Client: What is the target, and where is the site?

Consultant: It is an archaeal RNA pyrophosphohydrolase. The site combines a helix near its C-terminus with neighbouring strands and loops. All structures and outcomes here are computed rather than measured, with each effect judged by comparing scores for predicted interfaces.

Client: The target sequence is: MKKDLKYRKGVFIVTFARTSNGVEYLLLKRKLHWTGWEFPKGGIEKGEDTEKAVKRELKEETGLTPIRVRSMYVRGKYDYPKVFKDRPGIKGMQWKLFMAEVKKTDKIKLDSREHVGFKWVDFKTAKELVKFKEKKDSLKAIQSHLRAWDFILIRK

The starting design, a 68-residue minibinder, is: SQEEYKKELDKLIELIWKIGGNEEMLDLAAYAYVVINEDYDKVMSDPELKKEFEEKFKKLKELVKESL

Predicted starting complex, target first:
């Protein structure tokens, strides 16, 4: 008996703000007792384009509306440890990386079903706190992009 | 080749400085800068990433040209 398991489509949303102290990244604290820090992420709903999914997930998880959303050239996939009952036939997530700029002064309203806290951190701390290579790589990609953008924006 | 892209991008960035680039130009130029200078082999070895880069680089050139 052979079933073709599929990947659910999703987005990674490296969320940042520009402050007087530089670029700061938004991390959310997981609710489970094996807790860790992560940037926002979520699934793409039926018929939804990816930019719309980014805005919806960010709003649902943090209450924030981004002032900029940009797709990145980074994508990947990962397997779930098991097939979840509420996602029959799904073996993992195929994700695309986005960056989302928000205002640090906007009020954060967490979805308490998923996360119990948040913090704003610099790049070094964000990279140390998030788990898994692909998420650390996602942070590096946004940091590189922002440095390139600033270099090009600043006229010589 | 990577060297040809670097030269072409350098010229495009100089033009962007002269004409005052819009947000789309800056995003495309930053994307191209990172690909060409940091991720060239990775992007060019993946057919889907290569196609995306080539399309975006072509779009960047079109936007800059239209603004001259």
């Amino acid at each position: 008996m052979k079933k073709d398991l599929k990947y659910r489509k999703g987005v990674f949303i490296v969320t940042f703000a520009r402050t007087s102290n530089g670029v700061e990244y938004l991390l959310l604290k997981r609710k489970l007792h094996w807790t860790g820090w992560e940037f926002p992420k979520g699934g793409i709903e039926k018929g939804e384009d990816t930019e719309k999914a980014v805005k919806r997930e960010l709003k649902e998880e943090t209450g924030l509306t981004p002032i900029r959303v940009r797709s990145m050239y980074v994508r990947g996939k990962y397997d779930y440890p098991k097939v979840f009952k509420d996602r029959p036939g799904i073996k993992g997530m195929q994700w695309k990386l986005f960056m989302a700029e928000v205002k640090k002064t906007d009020k954060i309203k967490l979805d308490s079903r998923e996360h119990v806290g948040f913090k704003w951190v610099d790049f070094k701390t964000a990279k140390e706190l998030v788990k898994f290579k692909e998420k650390k790589d996602s942070l590096k990609a946004i940091q590189s992009h922002l440095r390139a953008w600033d270099f090009i924006l600043i006229r010589k | 080749s990577q060297e040809e892209y670097k030269k072409e991008l350098d010229k495009l960035i100089e033009l962007i400085w002269k004409i005052g680039g819009n947000e789309e130009m800056l995003d495309l130029a930053a994307y191209a800068y990172v690909v060409i200078n940091e991720d060239y082999d990775k992007v060019m070895s993946d057919p889907e990433l290569k196609k995306e880069f080539e399309e975006k680089f072509k779009k960047l050139k079109e936007l800059v040209k239209e603004s001259l």

The first variant combines Ala29→Thr and Glu38→Lys in the binder's second helix. What happens?

Consultant: Ala29 grazes target Ile152, and Glu38 hydrogen-bonds to target Ser144. The pair brings a large predicted loss, with no reliable placement of the binder. Crowding or charge reversal could be responsible, but the two cannot be separated.

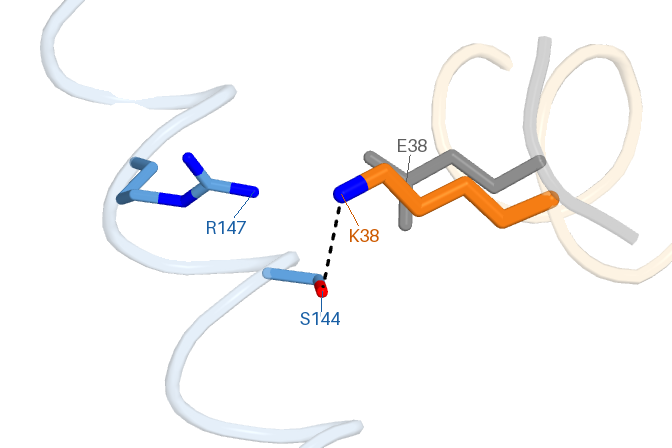
Glu38→Lys is shown near target Ser144 and Arg147, with the old side chain gray, the new one orange and target residues blue. These views use one predicted model apiece and draw its polar contacts as dashes; the discussion ignores those that don't recur across predictions.

Client: What about Tyr31→Ile, also in the second helix?

Consultant: Tyr31 rests against target Tyr73. The modelled interaction gets weaker. Isoleucine still touches that ring, but binder Val34 loses it, and binder Glu23 loses its salt bridge to target Arg70. Tyrosine's broad ring may help seat the helix.

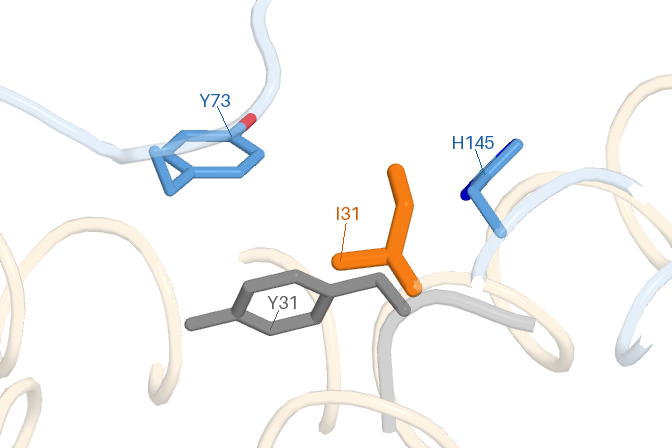
Tyr31→Ile is shown with target Tyr73 and His145.

Client: And Val35→Ile, one turn along?

Consultant: Val35 also packs against target Tyr73. This variant is superior by the score and becomes the working design. Isoleucine keeps the same partner, and its extra carbon probably fills the space beside the ring more snugly.

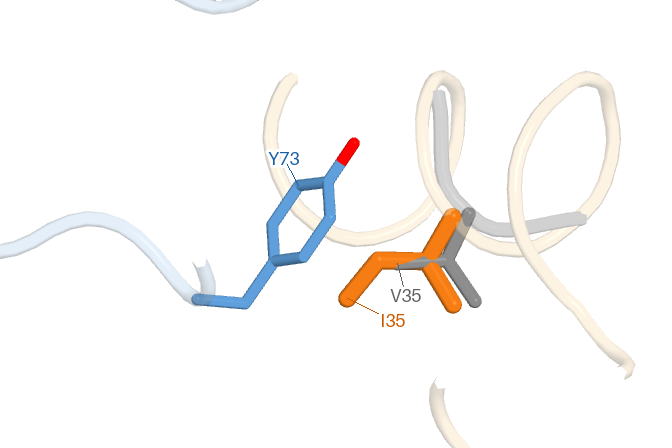
Val35→Ile is shown with target Tyr73.

Client: How do Glu48→Ser and Glu52→Lys fare in the third helix?

Consultant: Glu48 forms a salt bridge with target Arg75, while Glu52 only brushes target Ser71. Together the mutations are expected to reduce affinity. Ser48 has no lasting partner, and Lys52 lies against target Tyr73, which binder Val34 and Ile35 no longer touch. Either the missing bridge or the altered packing could explain it.

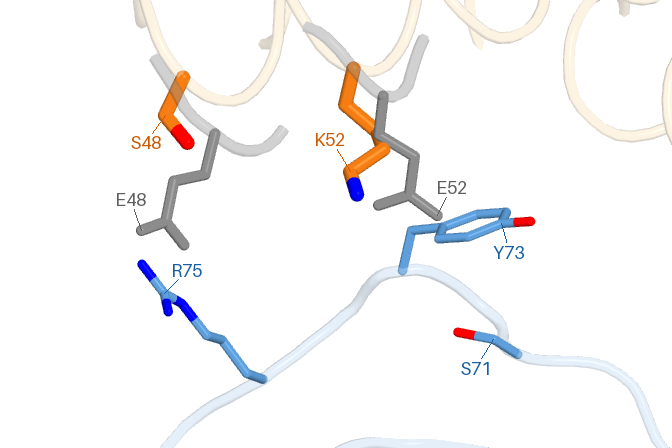
Glu48→Ser and Glu52→Lys are shown with target Ser71, Tyr73 and Arg75.

Client: Suppose we take Asp27→Asn with Glu48→Asp?

Consultant: Asp27, in the second helix, forms salt bridges with target Arg68 and Arg70, touches Trp149 and hydrogen-bonds to His145. Glu48 pairs with target Arg75. The score is essentially unchanged, and the working design stays. Asn27 gives up the bridges but keeps the packing and hydrogen bond, while Asp48 retains its bridge. Shape may matter more than charge at position 27.

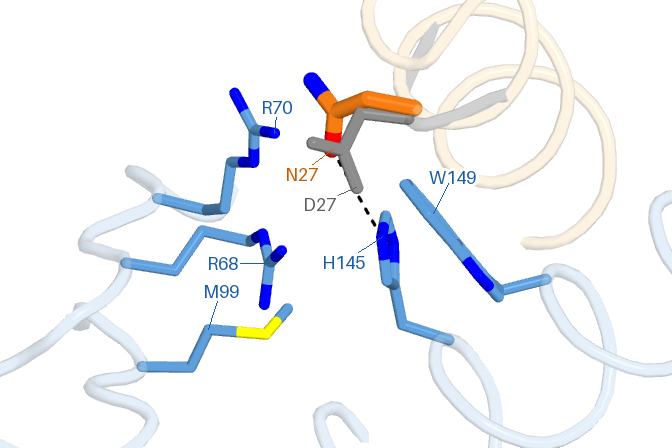
Asp27→Asn is shown with target Arg68, Arg70, Met99, His145 and Trp149.

Client: What does Leu26→Phe do?

Consultant: Leu26, in the second helix, nestles against target Trp149, Ile152 and Leu153. The result is a predicted loss. Phenylalanine keeps those partners, but binder Asp27 loses its bond to target His145, and binder Tyr33 leaves target Phe151. The bulkier ring probably nudges the helices out of alignment.

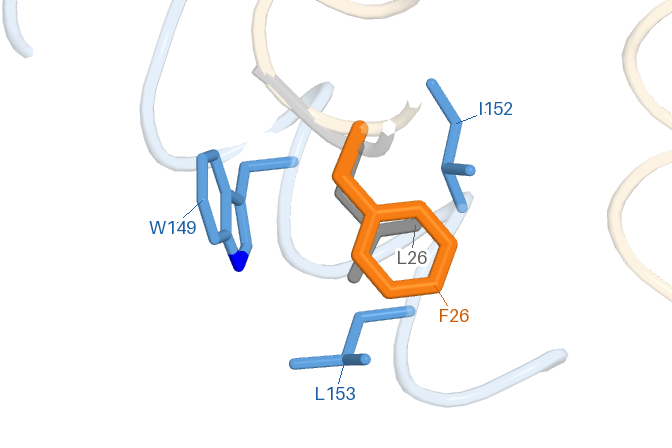
Leu26→Phe is shown with target Trp149, Ile152 and Leu153.

Client: Back at position 35, what about Ile35→Met?

Consultant: Ile35 sits against target Tyr73. Methionine is inferior by the score. It makes no steady contact, and Tyr73 also loses its packing with binder Val34 and hydrogen bond with binder Asp39. A compact, branched side chain seems to support this ring better than a flexible one.

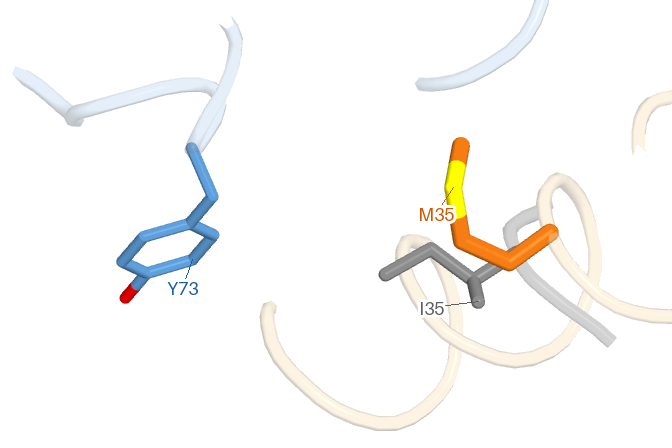
Ile35→Met is shown with target Tyr73.

Client: And Ile13→Met in the first helix?

Consultant: Ile13 packs against target Ile152. The modelled interaction weakens. Methionine preserves that contact, while binder Trp17 leaves target Phe151 and gains a hydrogen bond to the target's Arg155 backbone. Isoleucine's more rigid shape may hold this edge of the interface better.

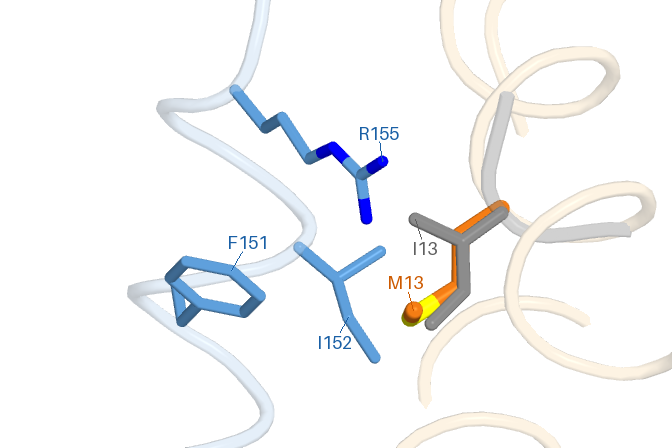
Ile13→Met is shown with target Phe151, Ile152 and Arg155.

Client: How about Ile13→Pro together with Asp27→Glu?

Consultant: Ile13 covers target Ile152, and Asp27 engages target Arg68, Arg70, His145 and Trp149. This variant is far inferior by the score, and its docking position is uncertain. Proline may disrupt the first helix, or glutamate may be too long for its space; neither is isolated.

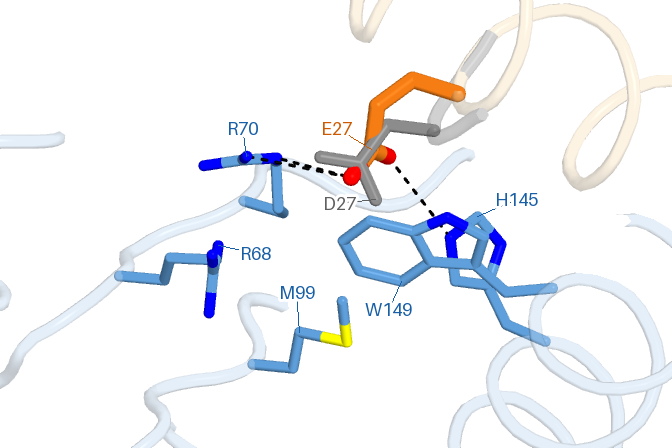
Asp27→Glu is shown with target Arg68, Arg70, Met99, His145 and Trp149.

Client: What comes of Glu23→Trp?

Consultant: In the working design, Glu23 of the second helix only skims target Arg68, Arg70 and Trp149. The mutation is expected to reduce affinity sharply. Tryptophan packs against all three, yet binder Trp17 loses contact with target Phe151. Accommodating so much bulk may shift the binder, so added contact need not mean a better fit.

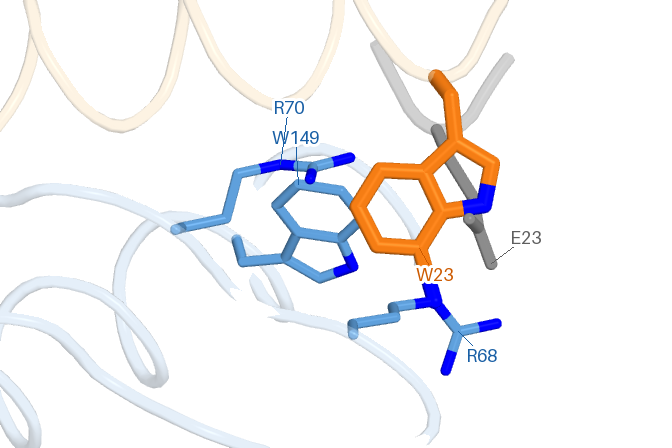
Glu23→Trp is shown with target Arg68, Arg70 and Trp149.

Client: Next is Trp17→Arg with Glu38→Gln.

Consultant: Trp17, in the first helix, lies against target Phe151, Arg155 and Lys156 and hydrogen-bonds to the Ile152 backbone. Glu38 bonds to target Ser144. The pair gives a predicted gain, and both mutations enter the working design. Arg17 hydrogen-bonds to the target backbone at Phe151 and Ile152, Gln38 keeps the Ser144 bond, and binder Glu52 gains a salt bridge to target Arg75. Arginine may suit the exposed carbonyls at the target helix's end, though the credit cannot be divided.

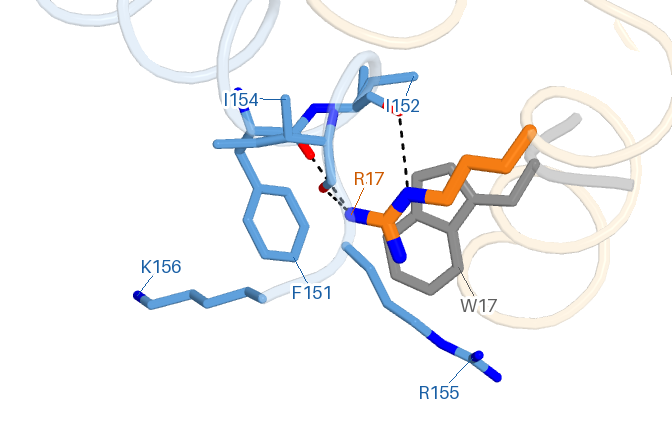
Trp17→Arg is shown with target Phe151, Ile152, Ile154, Arg155 and Lys156.

Client: What about Ala29→Lys alone?

Consultant: Ala29 makes only glancing contact with target Ile152. The modelled interaction gets much weaker, and no dependable bound arrangement emerges. Alongside the earlier threonine variant, this suggests there is little room for anything larger than alanine.

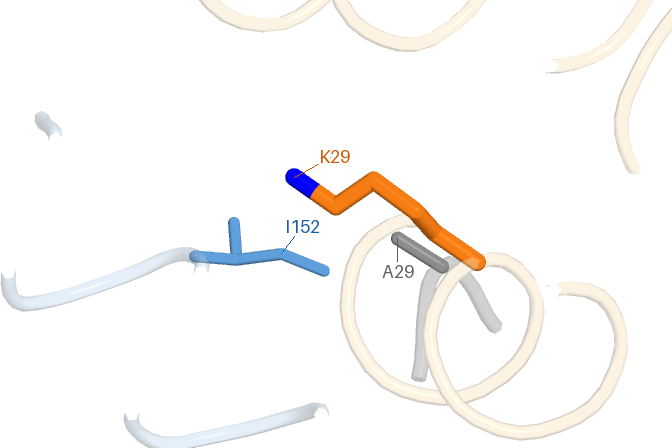
Ala29→Lys is shown with target Ile152.

Client: And Ile13→Phe with Glu48→Lys?

Consultant: Ile13 contacts target Ile152, and Glu48 bridges to target Arg75. The predicted loss is large. Phe13 reaches target Phe151 as well as Ile152, but Lys48 finds no stable partner, and binder Asp27 loses its bond to target His145. Repulsion between lysine and Arg75 is plausible, as is crowding by the new ring.

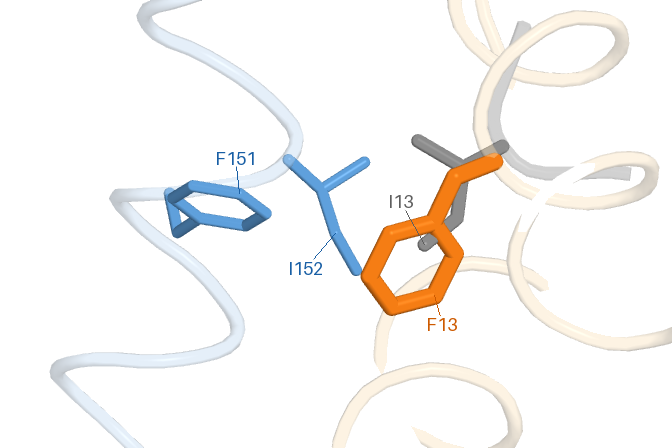
Ile13→Phe is shown with target Phe151 and Ile152.

Client: How does Arg17→Gln with Tyr31→Arg compare?

Consultant: Arg17 bonds to the target backbone at Phe151 and Ile152, and Tyr31 leans on target Tyr73. The combination is inferior by the score. Gln17 adds hydrogen bonds to target Ile154 and Arg155, while Arg31 still touches Tyr73 and bonds to the target backbone at Ser71 and Met72. However, binder Val34 and Ile35 both leave Tyr73. The new bonds may not repay that packing, although either mutation could be responsible.

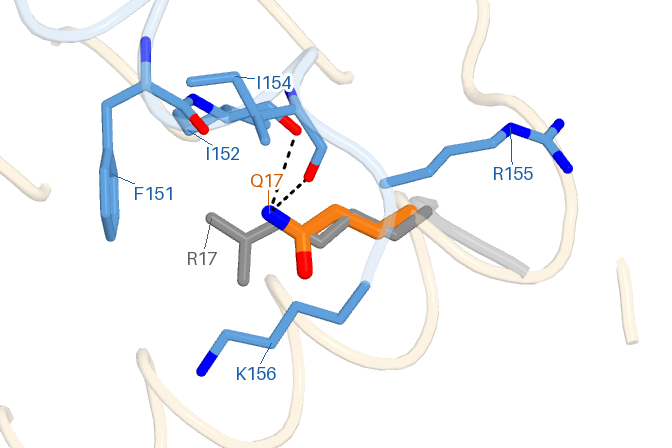
Arg17→Gln is shown with target Phe151, Ile152, Ile154, Arg155 and Lys156.

Client: What happens with Glu23→Ser?

Consultant: In the current working design, Glu23 forms salt bridges with target Arg68 and Arg70 and touches Trp149. Serine is expected to enhance affinity and is carried forward. It keeps only the Trp149 contact. Elsewhere, binder Asp46 gains a bridge to target Arg75, binder Glu52 switches from Arg75 to target Ser71, and binder Gln38 loses its bond to target Ser144. A small residue may let the binder settle better, consistent with the tryptophan result.

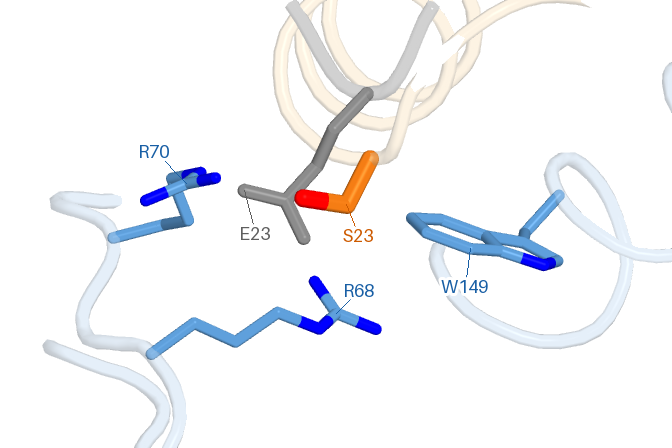
Glu23→Ser is shown with target Arg68, Arg70 and Trp149.

Client: And Ile13→Gln with Glu24→Asn?

Consultant: Ile13 rests on target Ile152, while Glu24, in the second helix, hardly reaches target Arg70. The modelled interaction becomes far weaker. Both replacements keep similar contacts, but binder Leu26 loses target Ile152, and binder Glu52 loses target Ser71. A polar amide may suit that hydrophobic patch poorly, though Asn24 could also contribute.

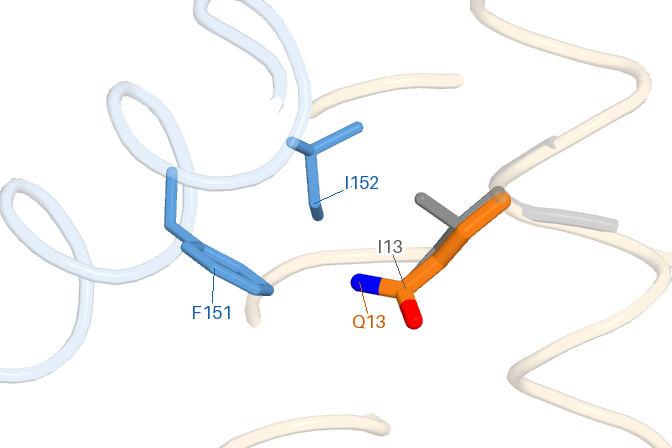
Ile13→Gln is shown with target Phe151 and Ile152.

Client: What about Tyr33→Phe with Glu52→Ser?

Consultant: Tyr33, in the second helix, packs against target Ala148 and Phe151, and Glu52 hydrogen-bonds to target Ser71. This is a predicted loss. Phe33 keeps both partners, whereas Ser52 has no persistent contact. Serine is probably too short to reach Ser71, but the missing tyrosine hydroxyl may matter too.

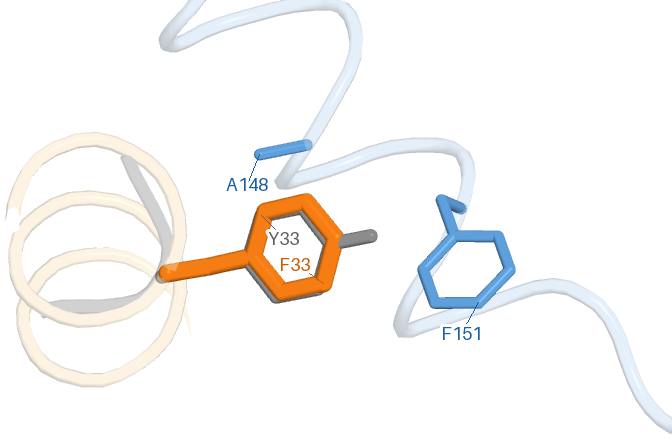
Tyr33→Phe is shown with target Ala148 and Phe151.

Client: Which design is best overall?

Consultant: The one carrying Val35→Ile, Trp17→Arg, Glu38→Gln and Glu23→Ser. It is far superior to the start by the score, and its interface is predicted with confidence.

Its sequence is: SQEEYKKELDKLIELIRKIGGNSEMLDLAAYAYVIINQDYDKVMSDPELKKEFEEKFKKLKELVKESL

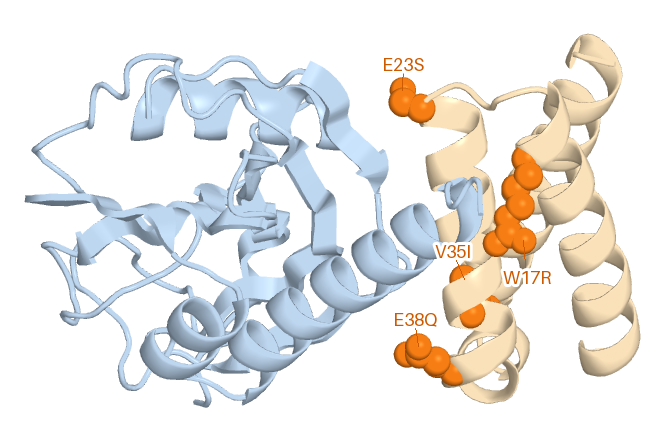
The final complex is shown with the target pale blue, the binder pale orange and side chains that differ from the start as orange spheres.

Client: So what does this target want from a binder?

Consultant: The predictions favor closely fitted packing in two places. Against the target helix bearing Ala148, Trp149, Phe151 and Ile152, they favor binder Ile13 and Leu26, small Ala29 and Ala30, and aromatic Tyr33. Around target Tyr73, they favor a cluster of binder Tyr31, Val34, Ile35, Val43 and Leu49, with Asp39 supplying a hydrogen bond.

Polar binder residues surround these patches. Arg17, introduced together with Gln38, meets the target helix's backbone, and small Ser23 sits by target Trp149. Asp27 bonds to target His145, though asparagine appears tolerable. Acidic residues at 46 and 48 face target Arg75, and Glu52 reaches target Ser71.

The predictions argue against bulk at binder positions 23, 26 and 29, methionine at 13 or 35, and replacing Tyr31. Less certainly, because those mutations come in pairs, they discourage other substitutions at 13 and removing the negative charge at 48 or 52.